Nanobody design against Gemella terminase

The target is the terminase from Gemella, possibly a single domain of it: MKKFLLEKINQPDNILEIEKVNRYMQFVELIAKLKQDIKKQGVTIVVENGSQSYIKTHPAIAEISKLNTSMLAIERTWNFKVDYIEDINDDDLI

The starting nanobody, numbered sequentially along its chain: QVQLQESGGGLVQPGGSLRLSCAASGDVFSIFPVGWYRQSPGKQRELVATIFHMGATNHVYSVKGRFTISRENAKNAWYLQMNSLKPEDTGVYYCHAVTFSDEESWGQGTQVTVSS

Backbone model:
């Protein structure tokens, strides 16, 4: 994934693009771990406080939603290598 | 290992439509990005379209506005809707996936023929 993304993005030597790919890869790994926690513990968990207990939504669900939003924002910045002649196609605005 | 299977190819008249499907099986947990390539007779295999896990897409200029890539993450499947087909779209279409560890997987290919 990392090597493929770096080869295909339109600015593969840009340090900011490389850092975005690294963040995206970290988000993928974190989502995998959070999904595994939900698989083991279920979508709801029992929280105990002394002699009391209650049920709540697994905290990982909210974190996955935030990561999905962040990953989409990164994906929207990526264009695979575009022929510089393709920039003329955006001239549909003229 | 990830196994890919294409379907939906065939013979169609110019201006017609086809919908290609790719189903992934095996270790499909982290296949990002996914896409479609094509190979015309006597030419190299070329990118047609890519879709990322969260749904951002890229299409090559020659198919932009005519072809639409989509995916269903729950089914580990992605699709290419091909409208306004032209004779130059004729070729073998391959689905493609990249794993988290940079392993690339290809389908066997499905023939698309655009001819009157």
């Amino acid at each position: 994934m990392k090597k493929f993304l770096l080869e295909k993005i339109n600015q593969p030597d840009n340090i900011l693009e490389i850092e975005k790919v690294n963040r995206y890869m970290q988000f993928v790994e974190l989502i995998a771990k959070l999904k595994q926690d939900i698989k083991k513990q279920g979508v709801t968990i029992v929280v105990e406080n002394g002699s009391q207990s209650y049920i709540k939504t697994h905290p990982a669900i909210a974190e996955i939603s935030k990561l999905n939003t962040s990953m989409l924002a990164i994906e929207r910045t990526w264009n695979f290598k575009v022929d510089y002649i393709e920039d003329i196609n955006d001239d549909d605005l003229i | 290992q990830v196994q890919l299977q294409e379907s939906g190819g065939g013979l169609v008249q110019p201006g017609g439509s086809l919908r290609l499907s790719c189903a992934a099986s095996g270790d499909v947990f982290s296949i990002f990005p996914v896409g479609w390539y094509r190979q015309s007779p006597g030419k190299q295999r070329e990118l047609v379209a890519t879709i990322f896990h969260m749904g951002a897409t890229n299409h090559v200029y020659s198919v932009k506005g005519r072809f639409t890539i989509s995916r269903e993450n729950a089914k580990n499947a992605w699709y290419l809707q091909m409208n306004s087909l032209k004779p130059e779209d004729t070729g073998v279409y391959y689905c493609h996936a990249v794993t988290f560890s940079d392993e690339e997987s290809w389908g066997q290919g499905t023939q698309v023929t655009v001819s009157s």

Every structure and binding outcome described here is a computational prediction, not a measurement.

Step 1. F29S+M54H changes CDR1 residue F29, which has no steady contact, and CDR2 residue M54, which lies against target N68, M71, L72 and E75. Predicted binding is weaker than for the starting design, which remains the current lead. H54 adds hydrogen bonds to target N68 and E75, but binder G55 and A56 lose their backbone bonds to E75. The rigid ring may unsettle this turn, though F29S could also contribute.

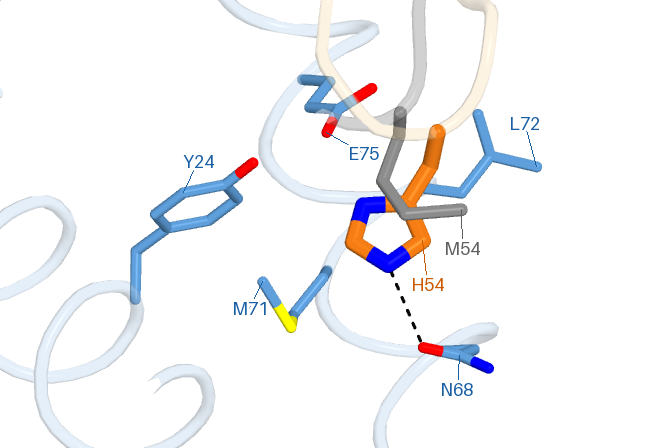
M54H beside target N68, M71, L72 and E75, with the old side chain gray, the new one orange and target residues blue. These views use one predicted model apiece and draw its polar contacts as dashes; some don't hold up in repeat predictions, and the text doesn't count them.

Step 2. P33W+M54Y replaces the CDR1 proline resting on target F4 and L5, along with the same methionine. The pair is predicted to destabilize the complex and is dropped. Y54 hydrogen-bonds to target N68, but the pose shifts, W33 touches only F4, and binder H53 loses its backbone bond to target E75. The added bulk probably displaces the loops.

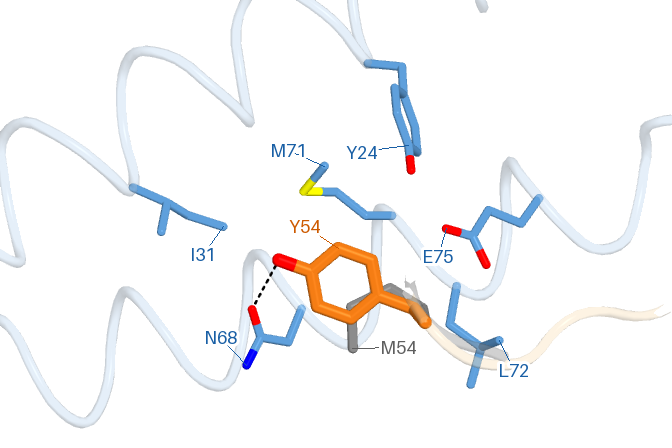
M54Y near target N68, M71, L72 and E75.

Step 3. S30T+F100G alters S30, which grazes target M1, and CDR3 residue F100, which covers target M1, M25, V28 and E29 and bonds backbone to backbone with M1. Predicted binding weakens, so the lead stands. T30 makes no steady contact and G100 only brushes M1. Uncovering this largely hydrophobic patch is the likely cost.

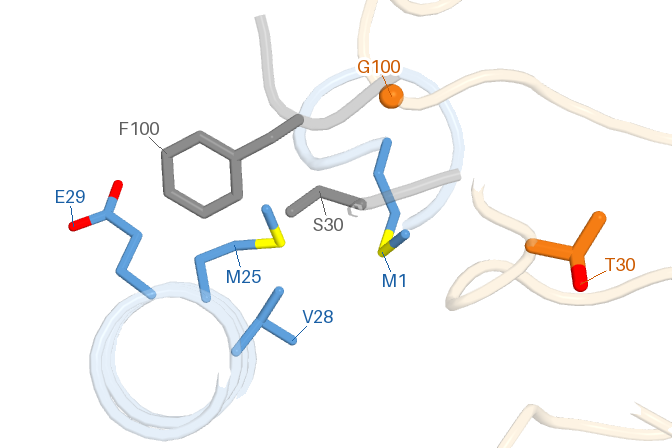
F100G and S30T with target M1, M25, V28 and E29.

Step 4. P33R+D102E changes the proline on target F4 and L5, and CDR3 residue D102, which hydrogen-bonds to the backbone of target M1, K3 and F4. Predicted binding is far weaker, with no reliable pose, and neither change is kept. Aspartate appears to cap the start of the target's first helix, where backbone NH groups lack partners. Glutamate may overreach, or arginine may fit poorly against the hydrophobic F4 and L5.

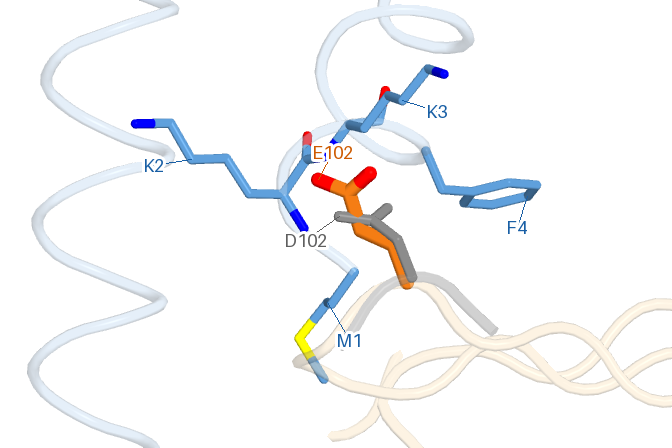
D102E overlaid on the lead's pose, with target M1, K2, K3 and F4.

Step 5. F32I+T50A changes CDR1 residue F32, on target M1 and V28, and CDR2 residue T50, on target F80. This is predicted to destabilize the complex, and the lead is unchanged. A50 still touches F80, while I32 trades V28 for Y24 and binder F100 stops packing against M1. Looser enclosure of that methionine may be responsible.

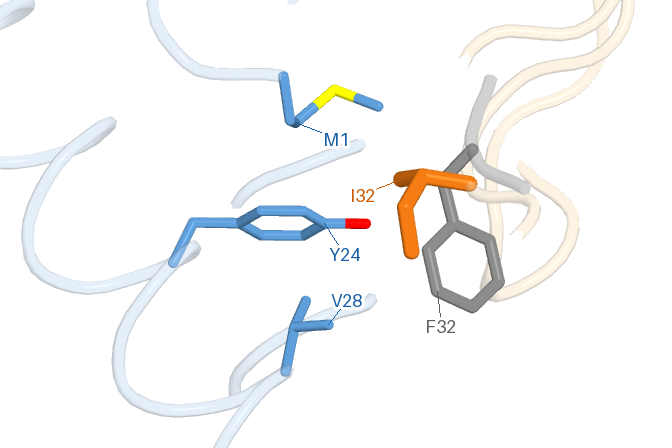
F32I among target M1, Y24 and V28.

Step 6. F100Y+D102V changes both the ring over target M25 and V28 and the aspartate at the target's N-terminus. The pair is predicted to destabilize the complex severely and is discarded. No dependable pose emerges. Valine cannot accept hydrogen bonds from the target backbone, making it the likelier cause, although it is not tested alone.

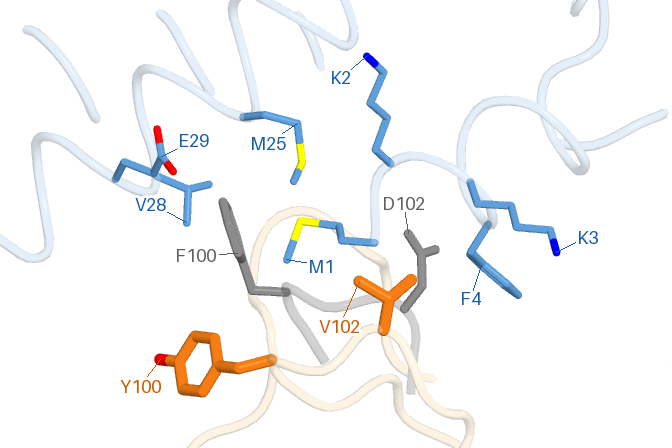
F100Y and D102V overlaid on the lead's pose, with target M1 to F4, M25, V28 and E29.

Step 7. S30T+G55S changes the serine grazing target M1 and the CDR2 glycine whose backbone bonds to target E75. Predicted binding is weaker, and the lead holds. T30 still only skims M1, but S55 and its neighbor A56 both lose their bonds to E75. The turn may need a backbone shape that glycine adopts most easily.

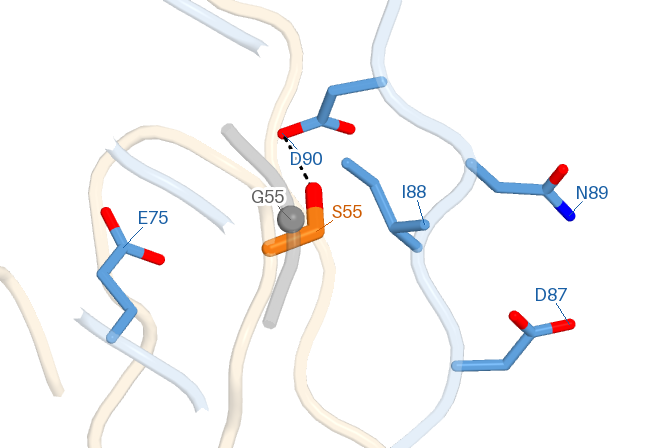
G55S with target E75 and D87 to D90.

Step 8. V98I+D102L changes CDR3 residue V98, which rests on target F4, and the capping aspartate. Predicted binding falls sharply, no convincing pose is found, and the pair is set aside. Leucine is close to aspartate in shape but lacks its carboxylate, which suggests the polar bonds matter. Crowding of F4 by I98 is also possible.

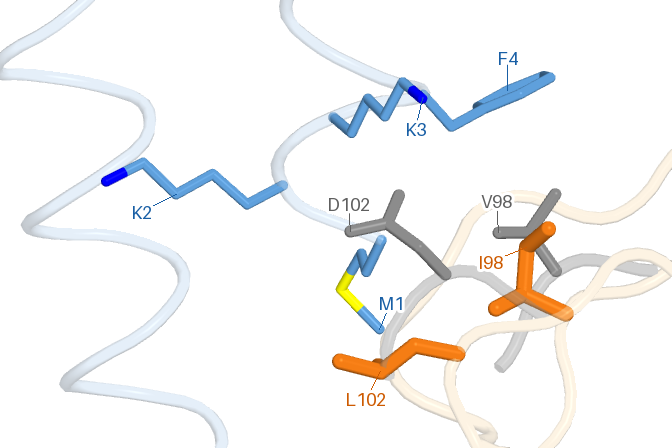
D102L and V98I overlaid on the lead's pose, with target M1 to F4.

Step 9. F52Y+F100G changes CDR2 residue F52, seated against target E75, W78 and F80, and the phenylalanine over target M25 and V28. Predicted binding is much weaker, without a trustworthy pose, so the lead stays. F100G cost less in step 3, hinting that the Y52 hydroxyl is poorly accommodated among the target's aromatic rings.

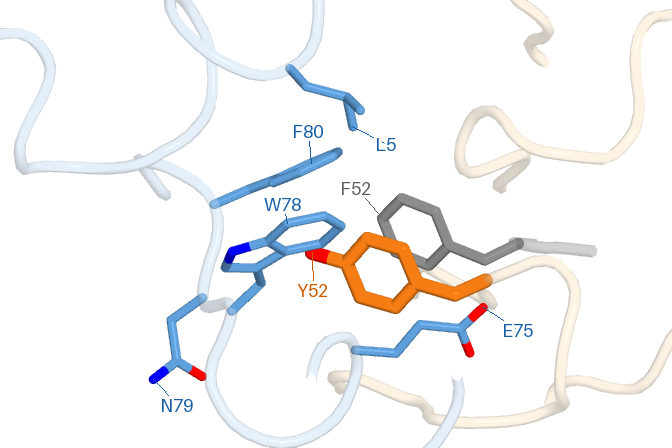
F52Y near target L5, E75, W78 and F80.

Step 10. A56N+N58I changes two CDR2 residues: A56 lies on target E75 and R76, and N58 hydrogen-bonds to the backbone of target W78 and F80. The combination is predicted to destabilize the complex greatly and is not kept. With no reliable pose, the cause is uncertain. Asparagine may crowd the turn at E75, and isoleucine cannot make the bonds of N58.

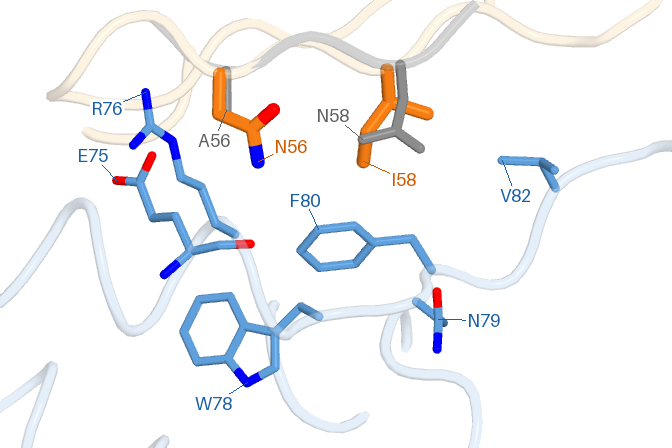
A56N and N58I with target E75, R76, W78 and F80.

Step 11. F32N+H53Y changes the ring on target M1 and V28, and CDR2 residue H53, whose backbone bonds to target E75. Predicted binding is stronger, and this becomes the current lead. N32 stays on M1 and hydrogen-bonds to target Y24, while Y53 keeps the E75 bond and reaches target K35. Either new polar contact could explain the gain.

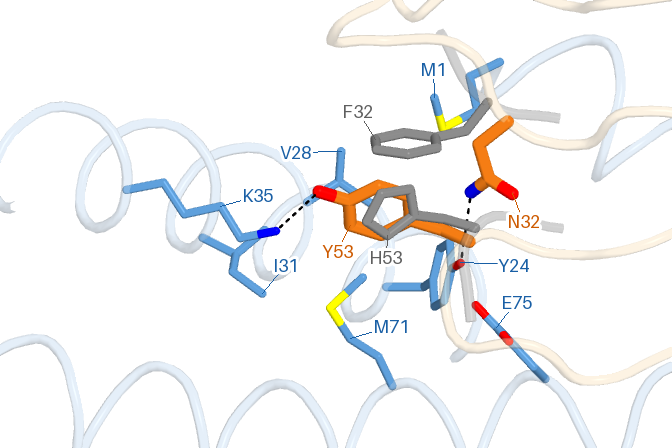
H53Y and F32N with target M1, Y24, K35 and E75.

Step 12. N58I+F100W changes the asparagine bonded to the target's W78–F80 loop and the ring over target M25 and V28. Predicted binding is about the same, so the step 11 design remains the lead. The pose shifts, with I58 against target N79 and F80 and W100 preserving the contacts of phenylalanine. Tolerance of I58 here casts suspicion on A56N in step 10, though the backgrounds differ.

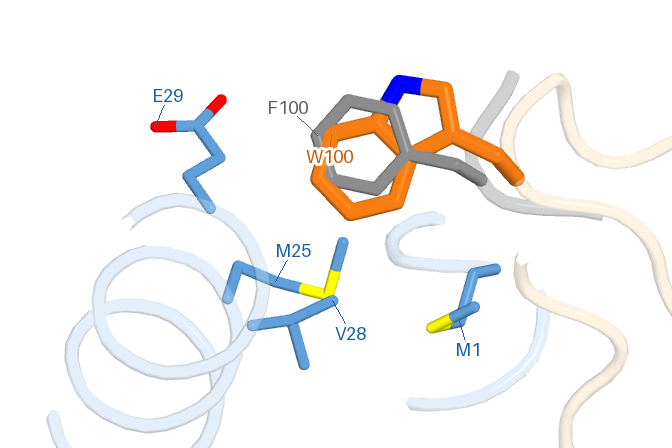
F100W over target M1, M25, V28 and E29.

Step 13. F52L+D102R changes the ring against target W78 and F80 and the aspartate bonded to the target's first residues. Predicted binding is far weaker, no pose is dependable, and both are dropped. Arginine brings positive charge to a helix end that favors negative charge, close to target K2 and K3. Leucine may also fill the aromatic site less well.

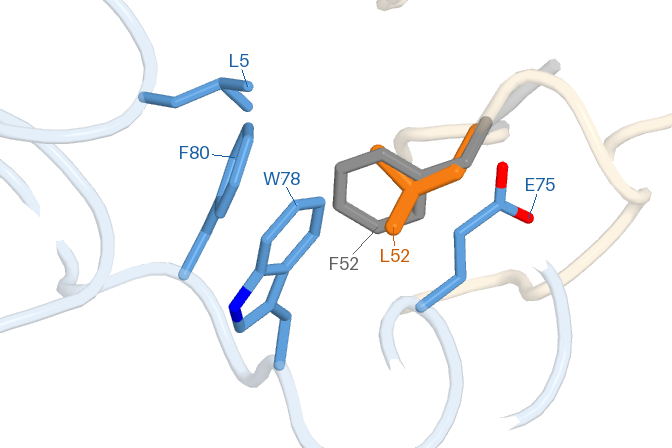
F52L overlaid on the lead's pose, with target L5, E75, W78 and F80.

Step 14. T99D+F100Y changes adjacent CDR3 residues that both bond backbone to backbone with target M1. The change leaves predicted binding essentially level and is not carried forward. Those bonds survive, as expected for main-chain contacts, and Y100 gains a hydrogen bond to target E29 while ceasing to pack on M1. Tyrosine seems acceptable here, pointing further to D102V in step 6.

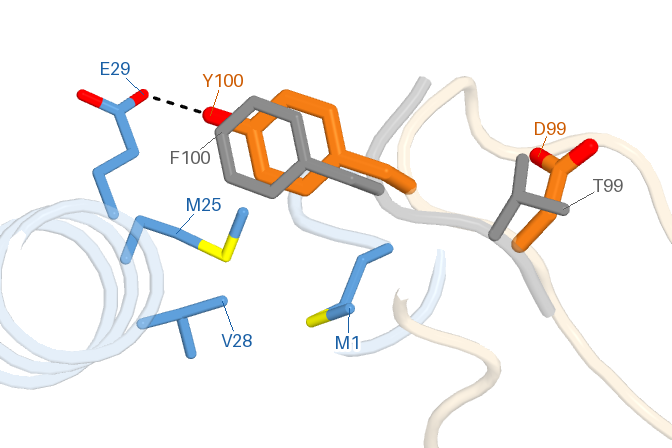
F100Y and T99D with target M1, M25, V28 and E29.

Step 15. N32F+Y53K changes the residues that hydrogen-bond to target Y24 and K35. Predicted binding hardly moves, and the lead stands. F32 only brushes target M1, while K53 lies along target M71 and keeps the backbone bond to E75. The bonds to Y24 and K35 therefore seem dispensable, or new packing offsets their loss.

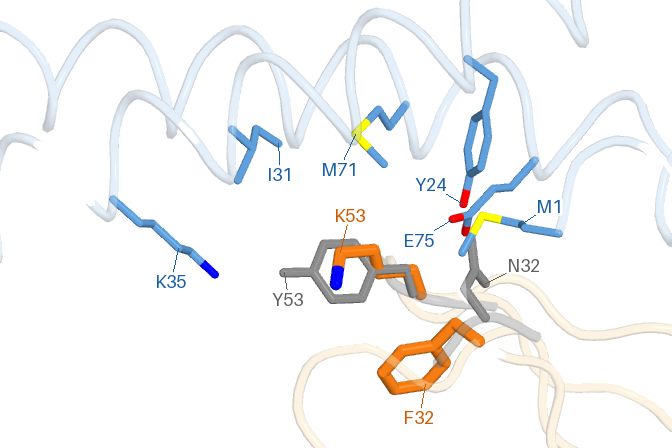
Y53K and N32F with target M1, Y24, K35, M71 and E75.

Step 16. P33R+Y53S changes the proline on target F4 and the tyrosine reaching target K35. The pair is predicted to destabilize the complex heavily, gives no credible pose and is discarded. As in step 4, a long charged residue at 33 may suit the hydrophobic surface poorly, but shortening residue 53 could also matter.

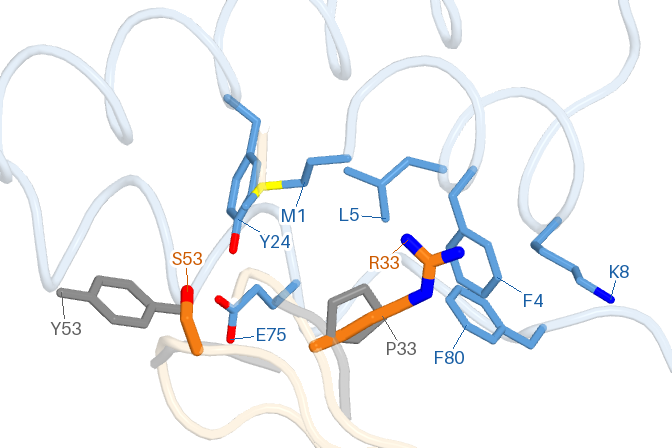
P33R and Y53S overlaid on the lead's pose, with target F4, L5, Y24 and E75.

Step 17. M54F+G55N changes the methionine on target N68, M71 and L72, and the glycine bonded to target E75. Predicted binding is much weaker, leaving the lead in place. F54 adds contact with target I31, but N55 loses the E75 bond. Together with steps 1, 2 and 7, this suggests the turn tolerates neither a ring at 54 nor a side chain at 55.

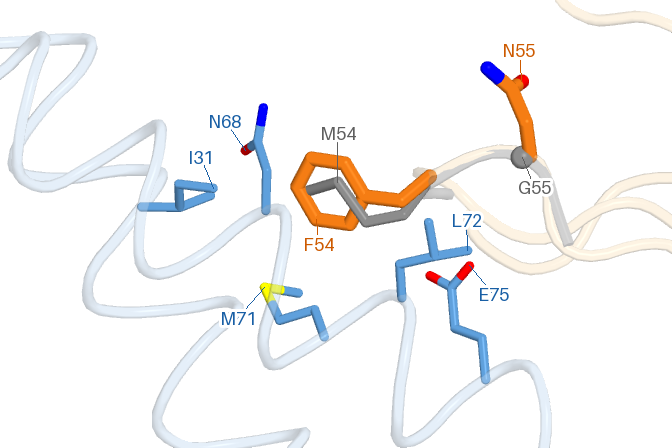
M54F and G55N with target I31, N68, M71, L72 and E75.

Step 18. N32F+P33S changes the asparagine on target M1 and Y24 and the proline on target F4. This is predicted to stabilize the complex and becomes the current lead. S33 has little contact with F4, but F32 now nestles among target M1, L5, Y24 and W78, and binder D102 gains a bond to the backbone of target K2. F32 made no such contacts beside proline, so serine may free the loop to seat the ring.

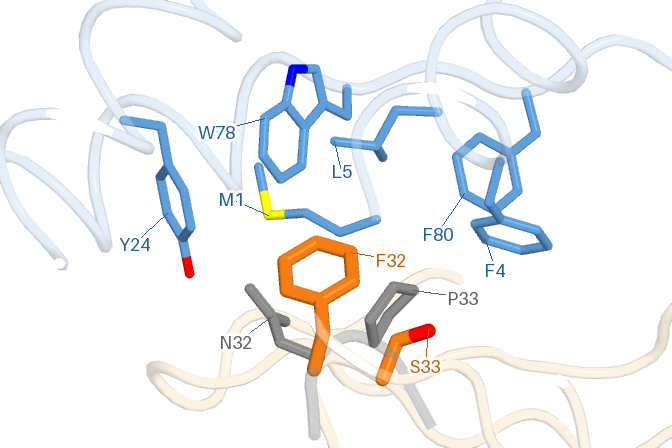
N32F and P33S with target M1, F4, L5, Y24 and W78.

Step 19. M54Q+N58W changes the methionine along the target's N68–E75 helix and the asparagine bonded to the backbone of target W78. Predicted binding strengthens, and both changes are kept. Q54 retains the methionine's contacts and hydrogen-bonds to target N68. W58 spreads over target F80, V82 and D83, with hydrogen bonds to N79 and D83. H54 and Y54 also bonded to N68 in designs that fared worse, so glutamine's flexibility or tryptophan's broad surface may be what counts.

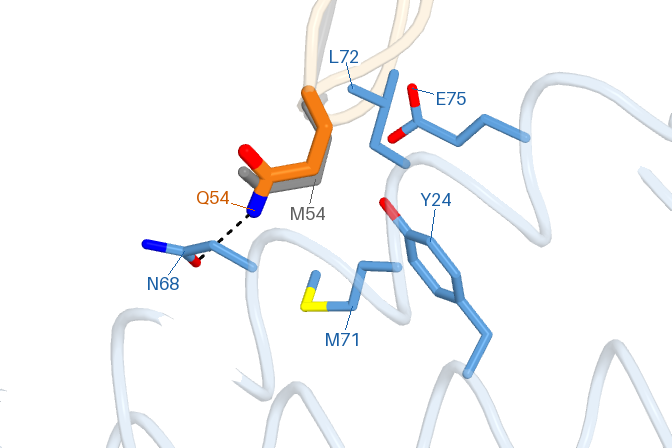
M54Q beside target N68, M71, L72 and E75.

The best design is that of step 19, which carries P33S+H53Y+M54Q+N58W, with F32 restored. Its modelled interface is confident and its predicted binding far stronger than at the start: QVQLQESGGGLVQPGGSLRLSCAASGDVFSIFSVGWYRQSPGKQRELVATIFYQGATWHVYSVKGRFTISRENAKNAWYLQMNSLKPEDTGVYYCHAVTFSDEESWGQGTQVTVSS

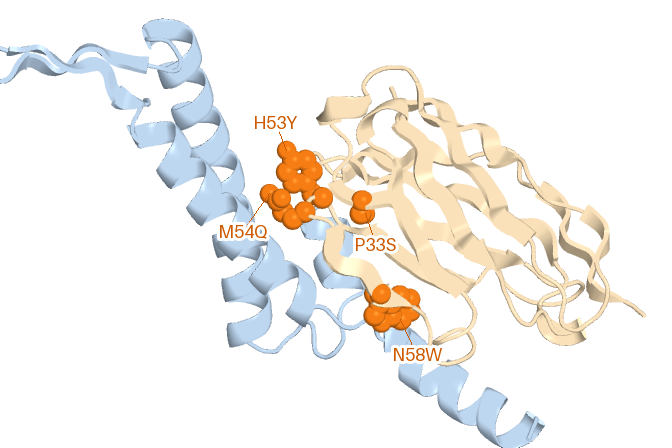
The final complex, with the target pale blue, the binder pale orange and side chains that differ from the start as orange spheres.

The predictions favor a binder that holds both the target's N-terminus and its E75 region, although paired changes make single-residue preferences inferences. At the N-terminus, they favor aspartate at binder 102 to cap the helix, backbone bonds from 99 and 100 to target M1, and an aromatic residue at 100 over target V28. Binder H96 and V98 cover target F4, and phenylalanine at 32, beside a small serine at 33, fills the site between target M1, L5, Y24 and W78.

Around target E75, they favor an intact 53–56 turn offering backbone hydrogen bonds, with tyrosine or possibly lysine at 53, flexible glutamine or methionine at 54, glycine at 55 and alanine at 56. Phenylalanine at 52 and tryptophan at 58 suit the hydrophobic surface of target W78, F80 and V82. The changes to avoid are replacing binder D102, F52 or G55, a ring at 54, arginine or tryptophan at 33, and glycine at 100.